A cysteine sits in a loop just ahead of a helix that begins with two histidines and a second cysteine. This cluster marks one end of the binding site on the target, an HMA domain-containing protein from Micrococcaceae, and several glutamates line the other. The starting design is a 94-residue minibinder with three helices. All structures and binding effects described here are computed, and none has been measured.

Target sequence: MAVTLNVTGMTCHHCVSSVKEELGELDGVANISVELNTGGTSVVTFDAEATVTDEQIRGAIEEAGYETTELSRA

Starting binder sequence: SLIELKKRALRRKLRNILAILQEVDELLNDPEAPFKHLQEIINLFAMADTFFRRAQILIDQLPLDDDVRASIERIRAYKERHERNIRRFERIIQ

Backbone model:
Amino acid sequence: MAVTLNVTGMTCHHCVSSVKEELGELDGVANISVELNTGGTSVVTFDAEATVTDEQIRGAIEEAGYETTELSRA
Amino acid sequence: SLIELKKRALRRKLRNILAILQEVDELLNDPEAPFKHLQEIINLFAMADTFFRRAQILIDQLPLDDDVRASIERIRAYKERHERNIRRFERIIQ
């Protein structure tokens, strides 16, 4: 099941690495891709099992140091 | 266990901080024009501050054993290096 996040505040490769690391700690998350848009809204996409909650996802992004403005599931 | 998951996350934050400190050192030593690096350095300082805050949150949730005490000392050392880099940066942009 595909998930798309809009994330603000990502400015460099450390941002991308941190986001991938924190999402990767969630069981049931795979195929993480980041489209970095410095100065705007970056897009994070990944596959998540149904047991992965929105709060777990938002928590991982917060742990990476950023804030999710939009979360949608396909 | 939950304690080990949090300790692993704390080690990740410490690695993140060190990588930032090393990159700032390299940028501050670069003879290139300052404005090309200035915004990048400002962004790195802000990110280090964020990671310091995340590390402290994890420490507050952990029992104070030898591993956690070692992490606290490393954070103290990283904060000193961070502050030295800020002072060096301020001198450059003066």
């Amino acid at each position: 099941m595909a998930v798309t996040l809009n994330v603000t505040g990502m400015t460099c490769h450390h941002c991308v690495s941190s986001v991938k690391e924190e999402l990767g700690e969630l069981d049931g998350v795979a195929n993480i891709s980041v489209e970095l848009n410095t100065g705007g809204t970056s897009v994070v996409t990944f596959d998540a099992e149904a047991t992965v909650t929105d709060e777990q996802i938002r928590g991982a992004i917060e742990e990476a140091g950023y804030e999710t403005t939009e979360l949608s599931r396909a | 266990s939950l304690i080990e998951l949090k300790k692993r996350a704390l080690r990740r934050k410490l690695r993140n901080i060190l990588a930032i400190l090393q990159e700032v050192d390299e940028l501050l030593n670069d003879p290139e024009a300052p404005f090309k690096h200035l915004q990048e350095i400002i962004n790195l300082f802000a990110m280090a501050d964020t990671f310091f805050r995340r590390a402290q949150i994890l420490i507050d949730q952990l029992p104070l054993d030898d591993d956690v005490r070692a992490s606290i000392e490393r954070i103290r050392a990283y904060k000193e290096r961070h502050e030295r880099n800020i002072r060096r940066f301020e001198r450059i942009i003066q």

Is I75F tolerated without loss of affinity? The binder's I75 lies in helix 3 and has no lasting contact with the target. No, affinity is predicted to fall, and the mutant cannot be placed on the target with confidence. The contacts do not explain why.

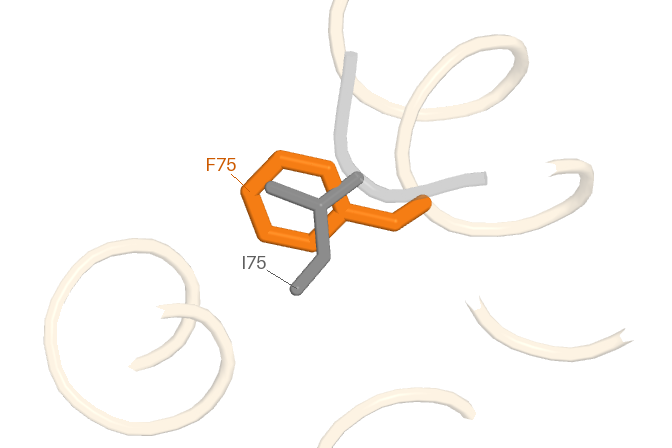
The binder's I75F site has no target residue near enough to draw; close-ups show old side chains in gray, new ones in orange and target residues in blue. Throughout, dashed lines are the polar contacts of just the one model drawn; a bond that most other predictions lack is treated as absent in the text.

Does E80R, at another helix 3 position clear of the target, affect how the binder binds? It seems to: predicted binding weakens, and no reliable binding mode emerges. Extra positive charge might be expected to suit an acidic site, but it brings no benefit here.

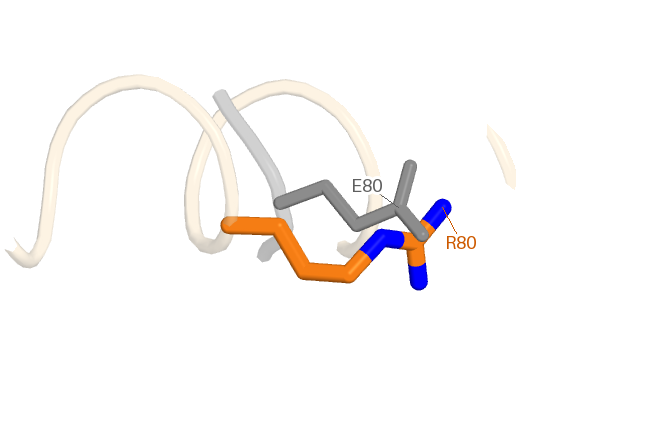
E80R is overlaid on the earlier pose, with no target residue in range.

What happens to affinity when N43H replaces the helix 2 asparagine that rests against the target's T11? Predicted affinity falls, and the mutant's position on the target is uncertain. A rigid ring may fit beside this loop less easily than a small amide.

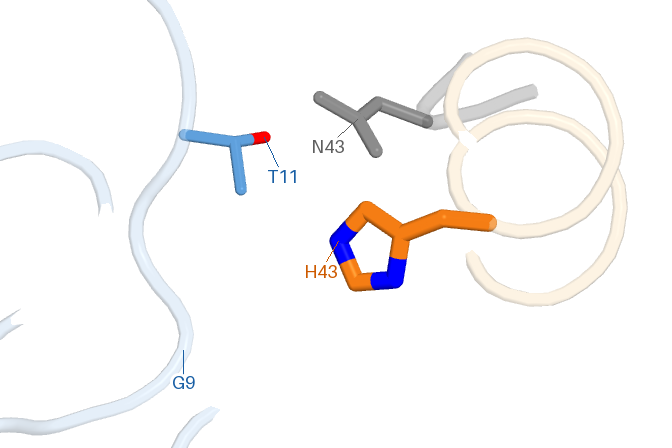
N43H is shown with the target's G9 and T11.

Do R12Y and N43Q together bring a gain in affinity? The binder's R12, in helix 1, forms salt bridges with the target's E22 and E25, while its N43 touches the target's T11. No, the pair reduces computed affinity and leaves no dependable pose. Tyrosine cannot supply the charge for those salt bridges, a plausible cost, but the longer amide at position 43 could also contribute.

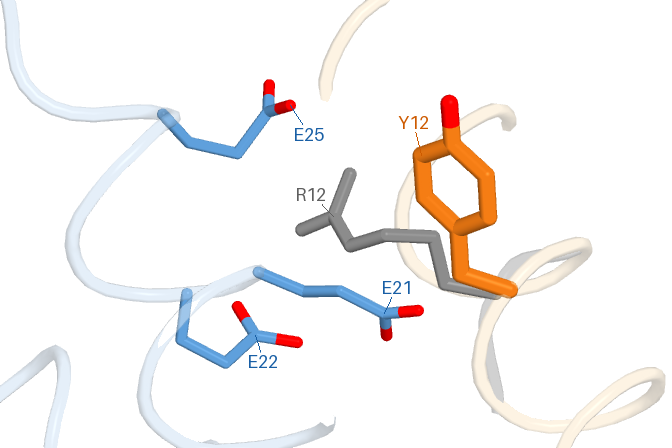
R12Y is overlaid on the earlier pose beside the target's E21, E22 and E25.

Are A19G and V24I tolerated together? Both lie in binder helix 1, where A19 only grazes the target's H14 and V24 makes no sustained contact. No, affinity is lost in the prediction, and the arrangement of the complex is in doubt. Glycine may loosen the helix, though the two mutations cannot be judged separately.

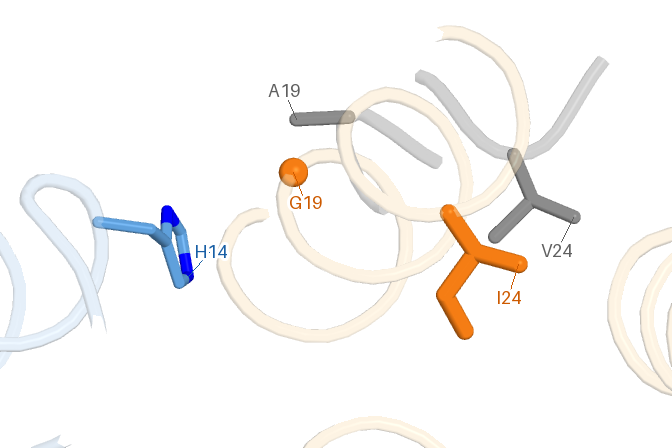
A19G and V24I are shown with the target's H14.

Does binding respond to E73R, which reverses a helix 3 charge that does not engage the target? It seems to: modelled binding weakens, with no convincing placement on the target. No interface contact accounts for this, and the starting design remains the running best.

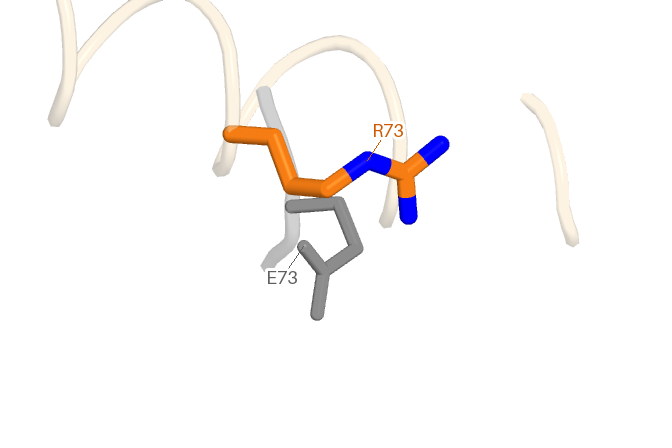
E73R is overlaid on the earlier pose, with no target residue close enough to show.

What happens to affinity when K36R and M47G enter binder helix 2 together? K36 stays clear of the target, whereas M47 lies against the target's C12 and C15. Predicted affinity rises greatly, and this mutant becomes the running best, with both mutations carried forward.

The binder's R36 still makes no steady contact, but the backbones of its G47 and N43 now hydrogen-bond to the target's T11. Binder L44 also meets target C12, and binder R12 meets target E21. Removing the methionine side chain may let helix 2 settle closer to the cysteine loop, although neither mutation is tested alone.

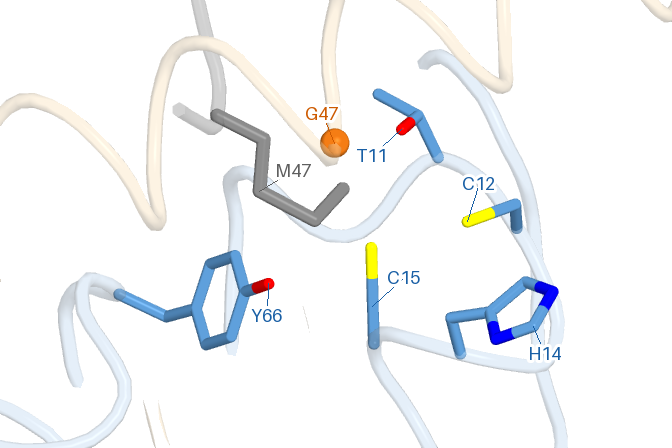
M47G is shown with the target's T11, C12, H14, C15 and Y66.

Is I75F a gain-of-affinity mutation in this new background, where the binder's I75 is still out of contact with the target? Yes, computed affinity improves by a large margin, and F75 joins the running best.

The phenylalanine makes no steady target contact either. Elsewhere, the binder's K13 gives up a salt bridge with the target's E63, hydrogen-bonds to S18 and leans on A64. Binder R54 gains packing against target E63, while binder R12 leaves target E21. The ring may act indirectly by adjusting how the helices sit together. Since the same mutation hurt the starting design, its predicted value depends on the surrounding sequence.

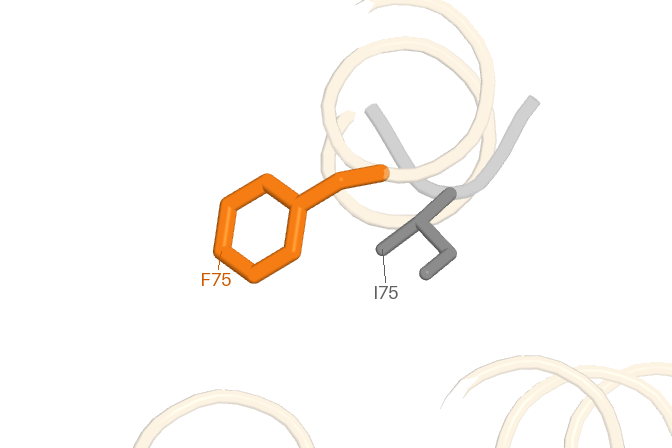
I75F is shown with the old binder overlaid on the new pose and no target residue in range.

Is E23M tolerated without loss of affinity? The binder's E23, in helix 1, hydrogen-bonds to the target's H13 and H14. No, predicted affinity drops sharply, and no trustworthy pose is found. Methionine has a similar reach but lacks the carboxylate, which suggests that the histidines need a good hydrogen-bond partner.

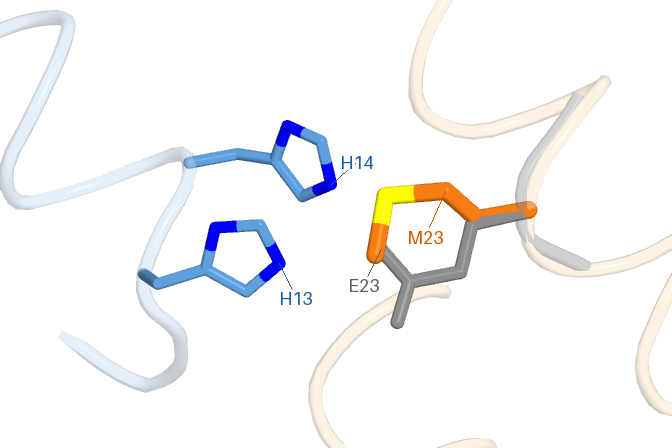
E23M is overlaid on the earlier pose beside the target's H13 and H14.

Does A46M, replacing a helix 2 alanine that touches the target's T11, alter binding? It doesn't appear to: the prediction is about the same, so the running best keeps its alanine. Methionine touches the same threonine and finds no new partner, so its extra length seems to be accommodated without being useful.

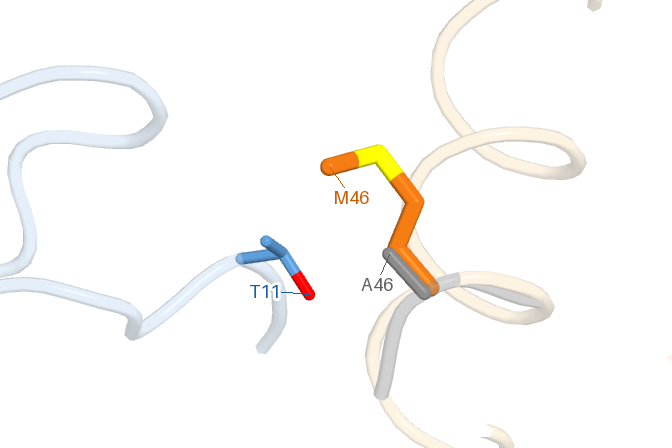
A46M is shown with the target's T11.

What happens to affinity when E23D shortens the binder's acid that bonds to the target's H13 and H14? Predicted affinity holds steady, and the mutation is not carried forward. Aspartate keeps the hydrogen bond to H14 but loses the one to H13. Set beside the methionine result, this suggests that a carboxylate reaching H14 is the part that matters most.

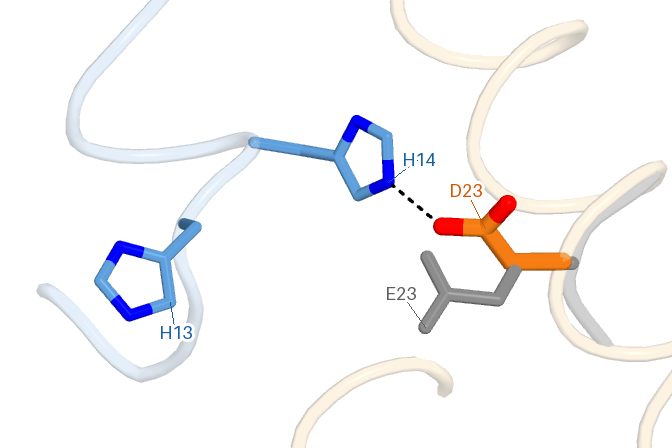
E23D is shown with the target's H13 and H14.

Does R54M bring a gain in affinity? The binder's R54, in helix 2, hydrogen-bonds to the backbone of the target's E62 and E63, forms a salt bridge with E63, and lies against E63 and G65. No, computed affinity is essentially unchanged, and the arginine stays.

Methionine preserves the packing on E63 and G65 without the polar bonds. Binder R12 regains target E21, while binder K13 loses its bond to target S18 and binder L58 leaves target E63. A long side chain covering this patch may matter more than its charge.

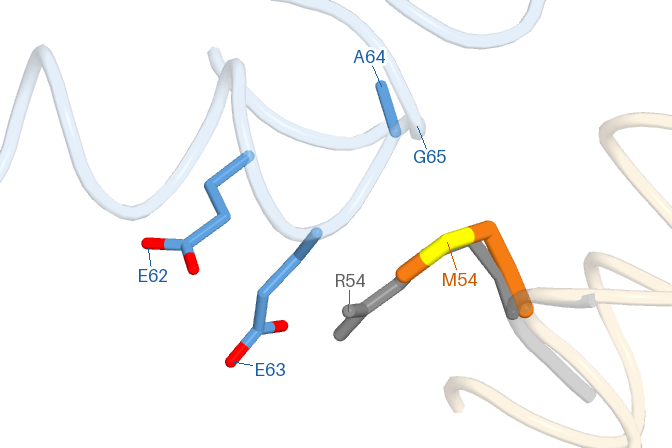
R54M is shown with the target's E62, E63, A64 and G65.

Is L44F tolerated in helix 2, where the binder's leucine nestles against the target's C12? Yes, with predicted affinity about level, so the running best is unchanged. The ring reaches the target's H13 and H14 as well as C12. Binder N43 adds a hydrogen bond to the backbone of target T11, and binder R12 touches target E21. There is apparently room for a larger hydrophobic residue, but a wider contact need not mean tighter predicted binding.

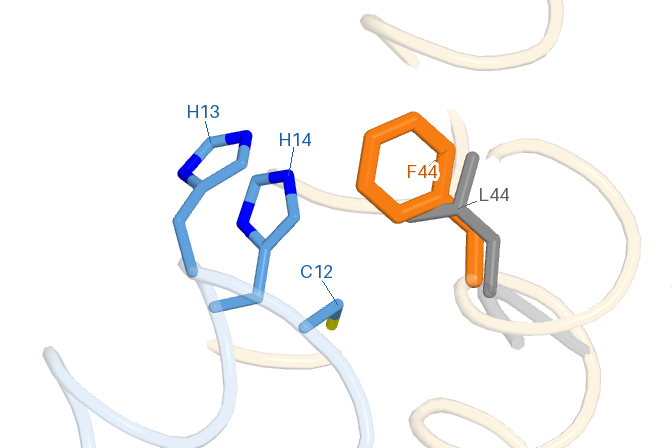
L44F is shown with the target's C12, H13 and H14.

Does F51P affect binding? The binder's F51, in helix 2, lies across the target's H14 and S18. It seems to: predicted binding weakens, and the mutation is dropped.

Proline makes no lasting target contact. Binder K13 shifts from the target's S18 and A64 to a salt bridge with E63, binder N43 stops packing against target T11, and binder R53 bonds to the backbone of target G65. The cost could come from losing the ring, from proline distorting the helix, or from both.

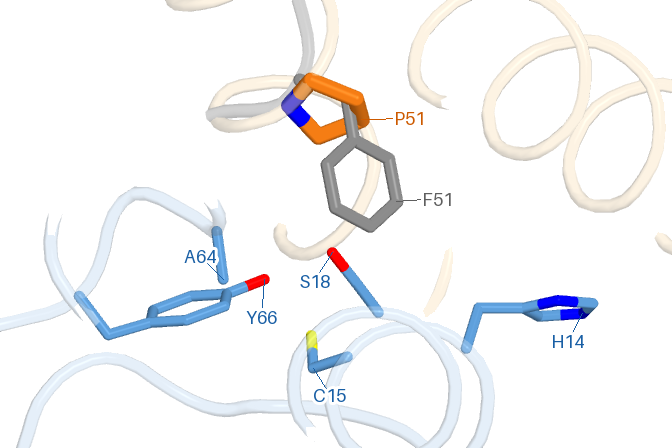
F51P is shown with the target's H14, C15, S18, A64 and Y66.

What happens to affinity when I20M replaces the helix 1 isoleucine resting on the target's H14? Modelled affinity falls, and the isoleucine is retained. Methionine still touches H14, but binder A46 loses target T11, and binder K13 trades packing on target A64 for a hydrogen bond to its backbone. The branched, less flexible isoleucine may hold the fit better, though the contacts give only a weak explanation.

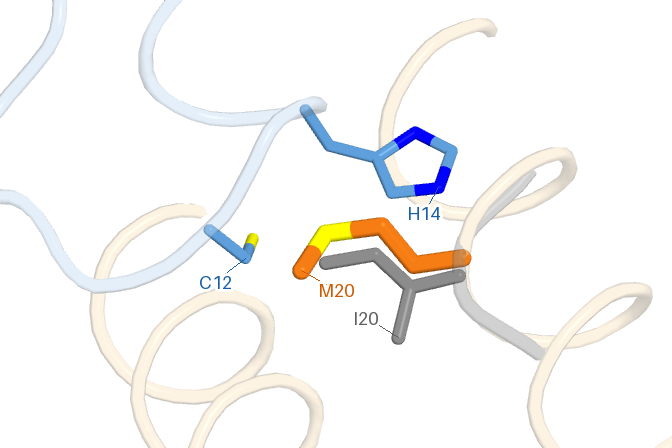
I20M is shown with the target's C12 and H14.

Is E23R, which reverses the charge of the binder's hydrogen-bond partner for target H13 and H14, a gain-of-affinity mutation? No, it reduces predicted affinity and is set aside. Arginine only brushes H14. Binder K13 loses target S18 and pairs with E63, and binder R12 touches target E21. The result again fits a preference for an acid that can accept hydrogen bonds from the histidines.

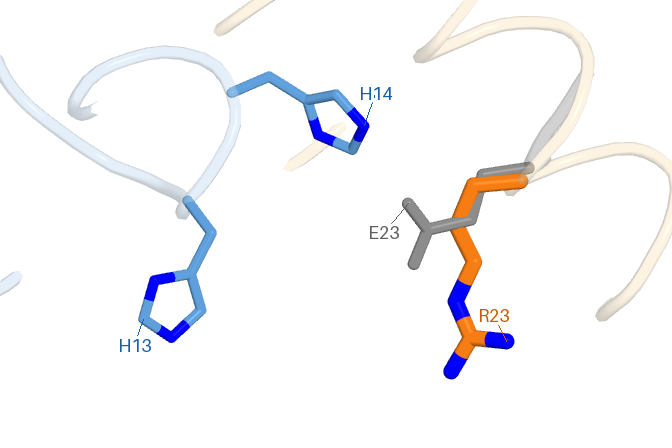
E23R is shown with the target's H13 and H14.

Are D25E in helix 1 and E80R in helix 3 tolerated together, at binder positions that have no steady contact with the target? Yes, computed affinity barely moves, and neither is kept. Both new side chains also stay off the interface. E80R alone weakened predicted binding in the starting design, and the difference could reflect either the new background or the accompanying D25E.

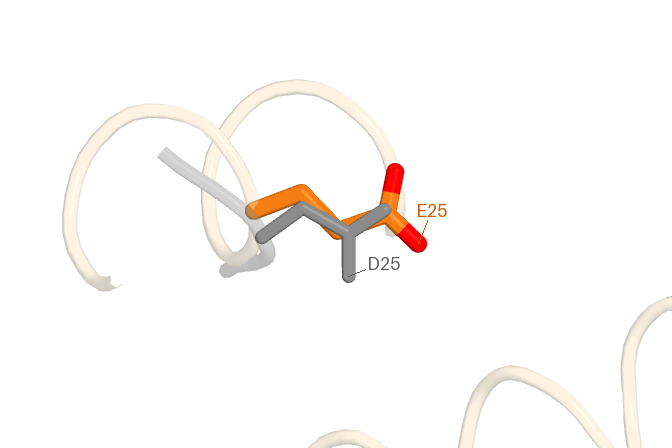
D25E is shown, with no target residue near enough to draw.

Do E23W and F51S together affect binding? The binder's E23 bonds to the target's H13 and H14, and its F51 covers the target's H14 and S18. They seem to: predicted binding weakens greatly, and the complex has no reliable pose. The mutant loses both an acid and a packing partner around H14. Other mutations at each position suggest that both losses could matter, but their shares are unknown.

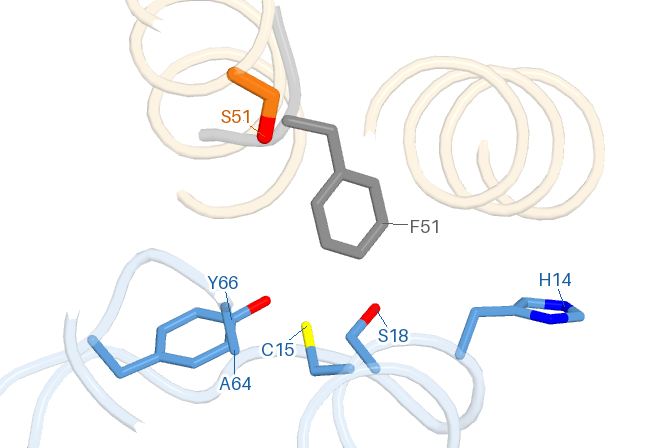
F51S is shown with the target's H14, C15, S18, A64 and Y66.

The best design overall carries K36R, M47G and I75F. It is predicted to bind far better than the starting design, and its interface is modelled with confidence.

Final binder sequence: SLIELKKRALRRKLRNILAILQEVDELLNDPEAPFRHLQEIINLFAGADTFFRRAQILIDQLPLDDDVRASIERFRAYKERHERNIRRFERIIQ

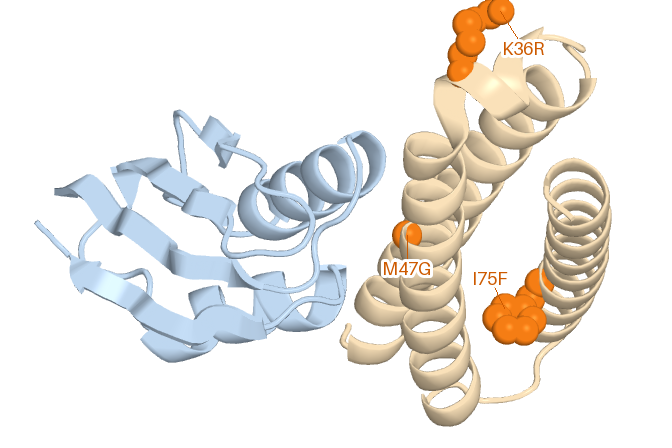
The whole final complex is shown with the target in pale blue, the binder in pale orange and the side chains that differ from the start as orange spheres.

What does this target want from a binder? Around the target's H14, the predictions favor an acid at binder position 23, either glutamate or aspartate, with isoleucine at 20 and phenylalanine at 51 for packing. At the target's T11 and C12, they favor a close approach by helix 2, with glycine at 47 (tested only together with R36), asparagine at 43, and leucine or phenylalanine at 44. Alanine is enough at 46.

On the acidic side, the binder's R12, K13 and R15 pair with the target's E21, E22 and E25 in the final model, though none is mutated alone. Binder position 54 accepts arginine or methionine against the target's E63 and G65. Away from the interface, phenylalanine at 75 is favored once R36 and G47 are present.

The predictions argue against replacing the binder's acid at 23 with a hydrophobic or basic residue, and against proline at 51, methionine at 20 or, in the starting background, histidine at 43. They give no support to adding positive charge on helix 3 simply because the site is acidic.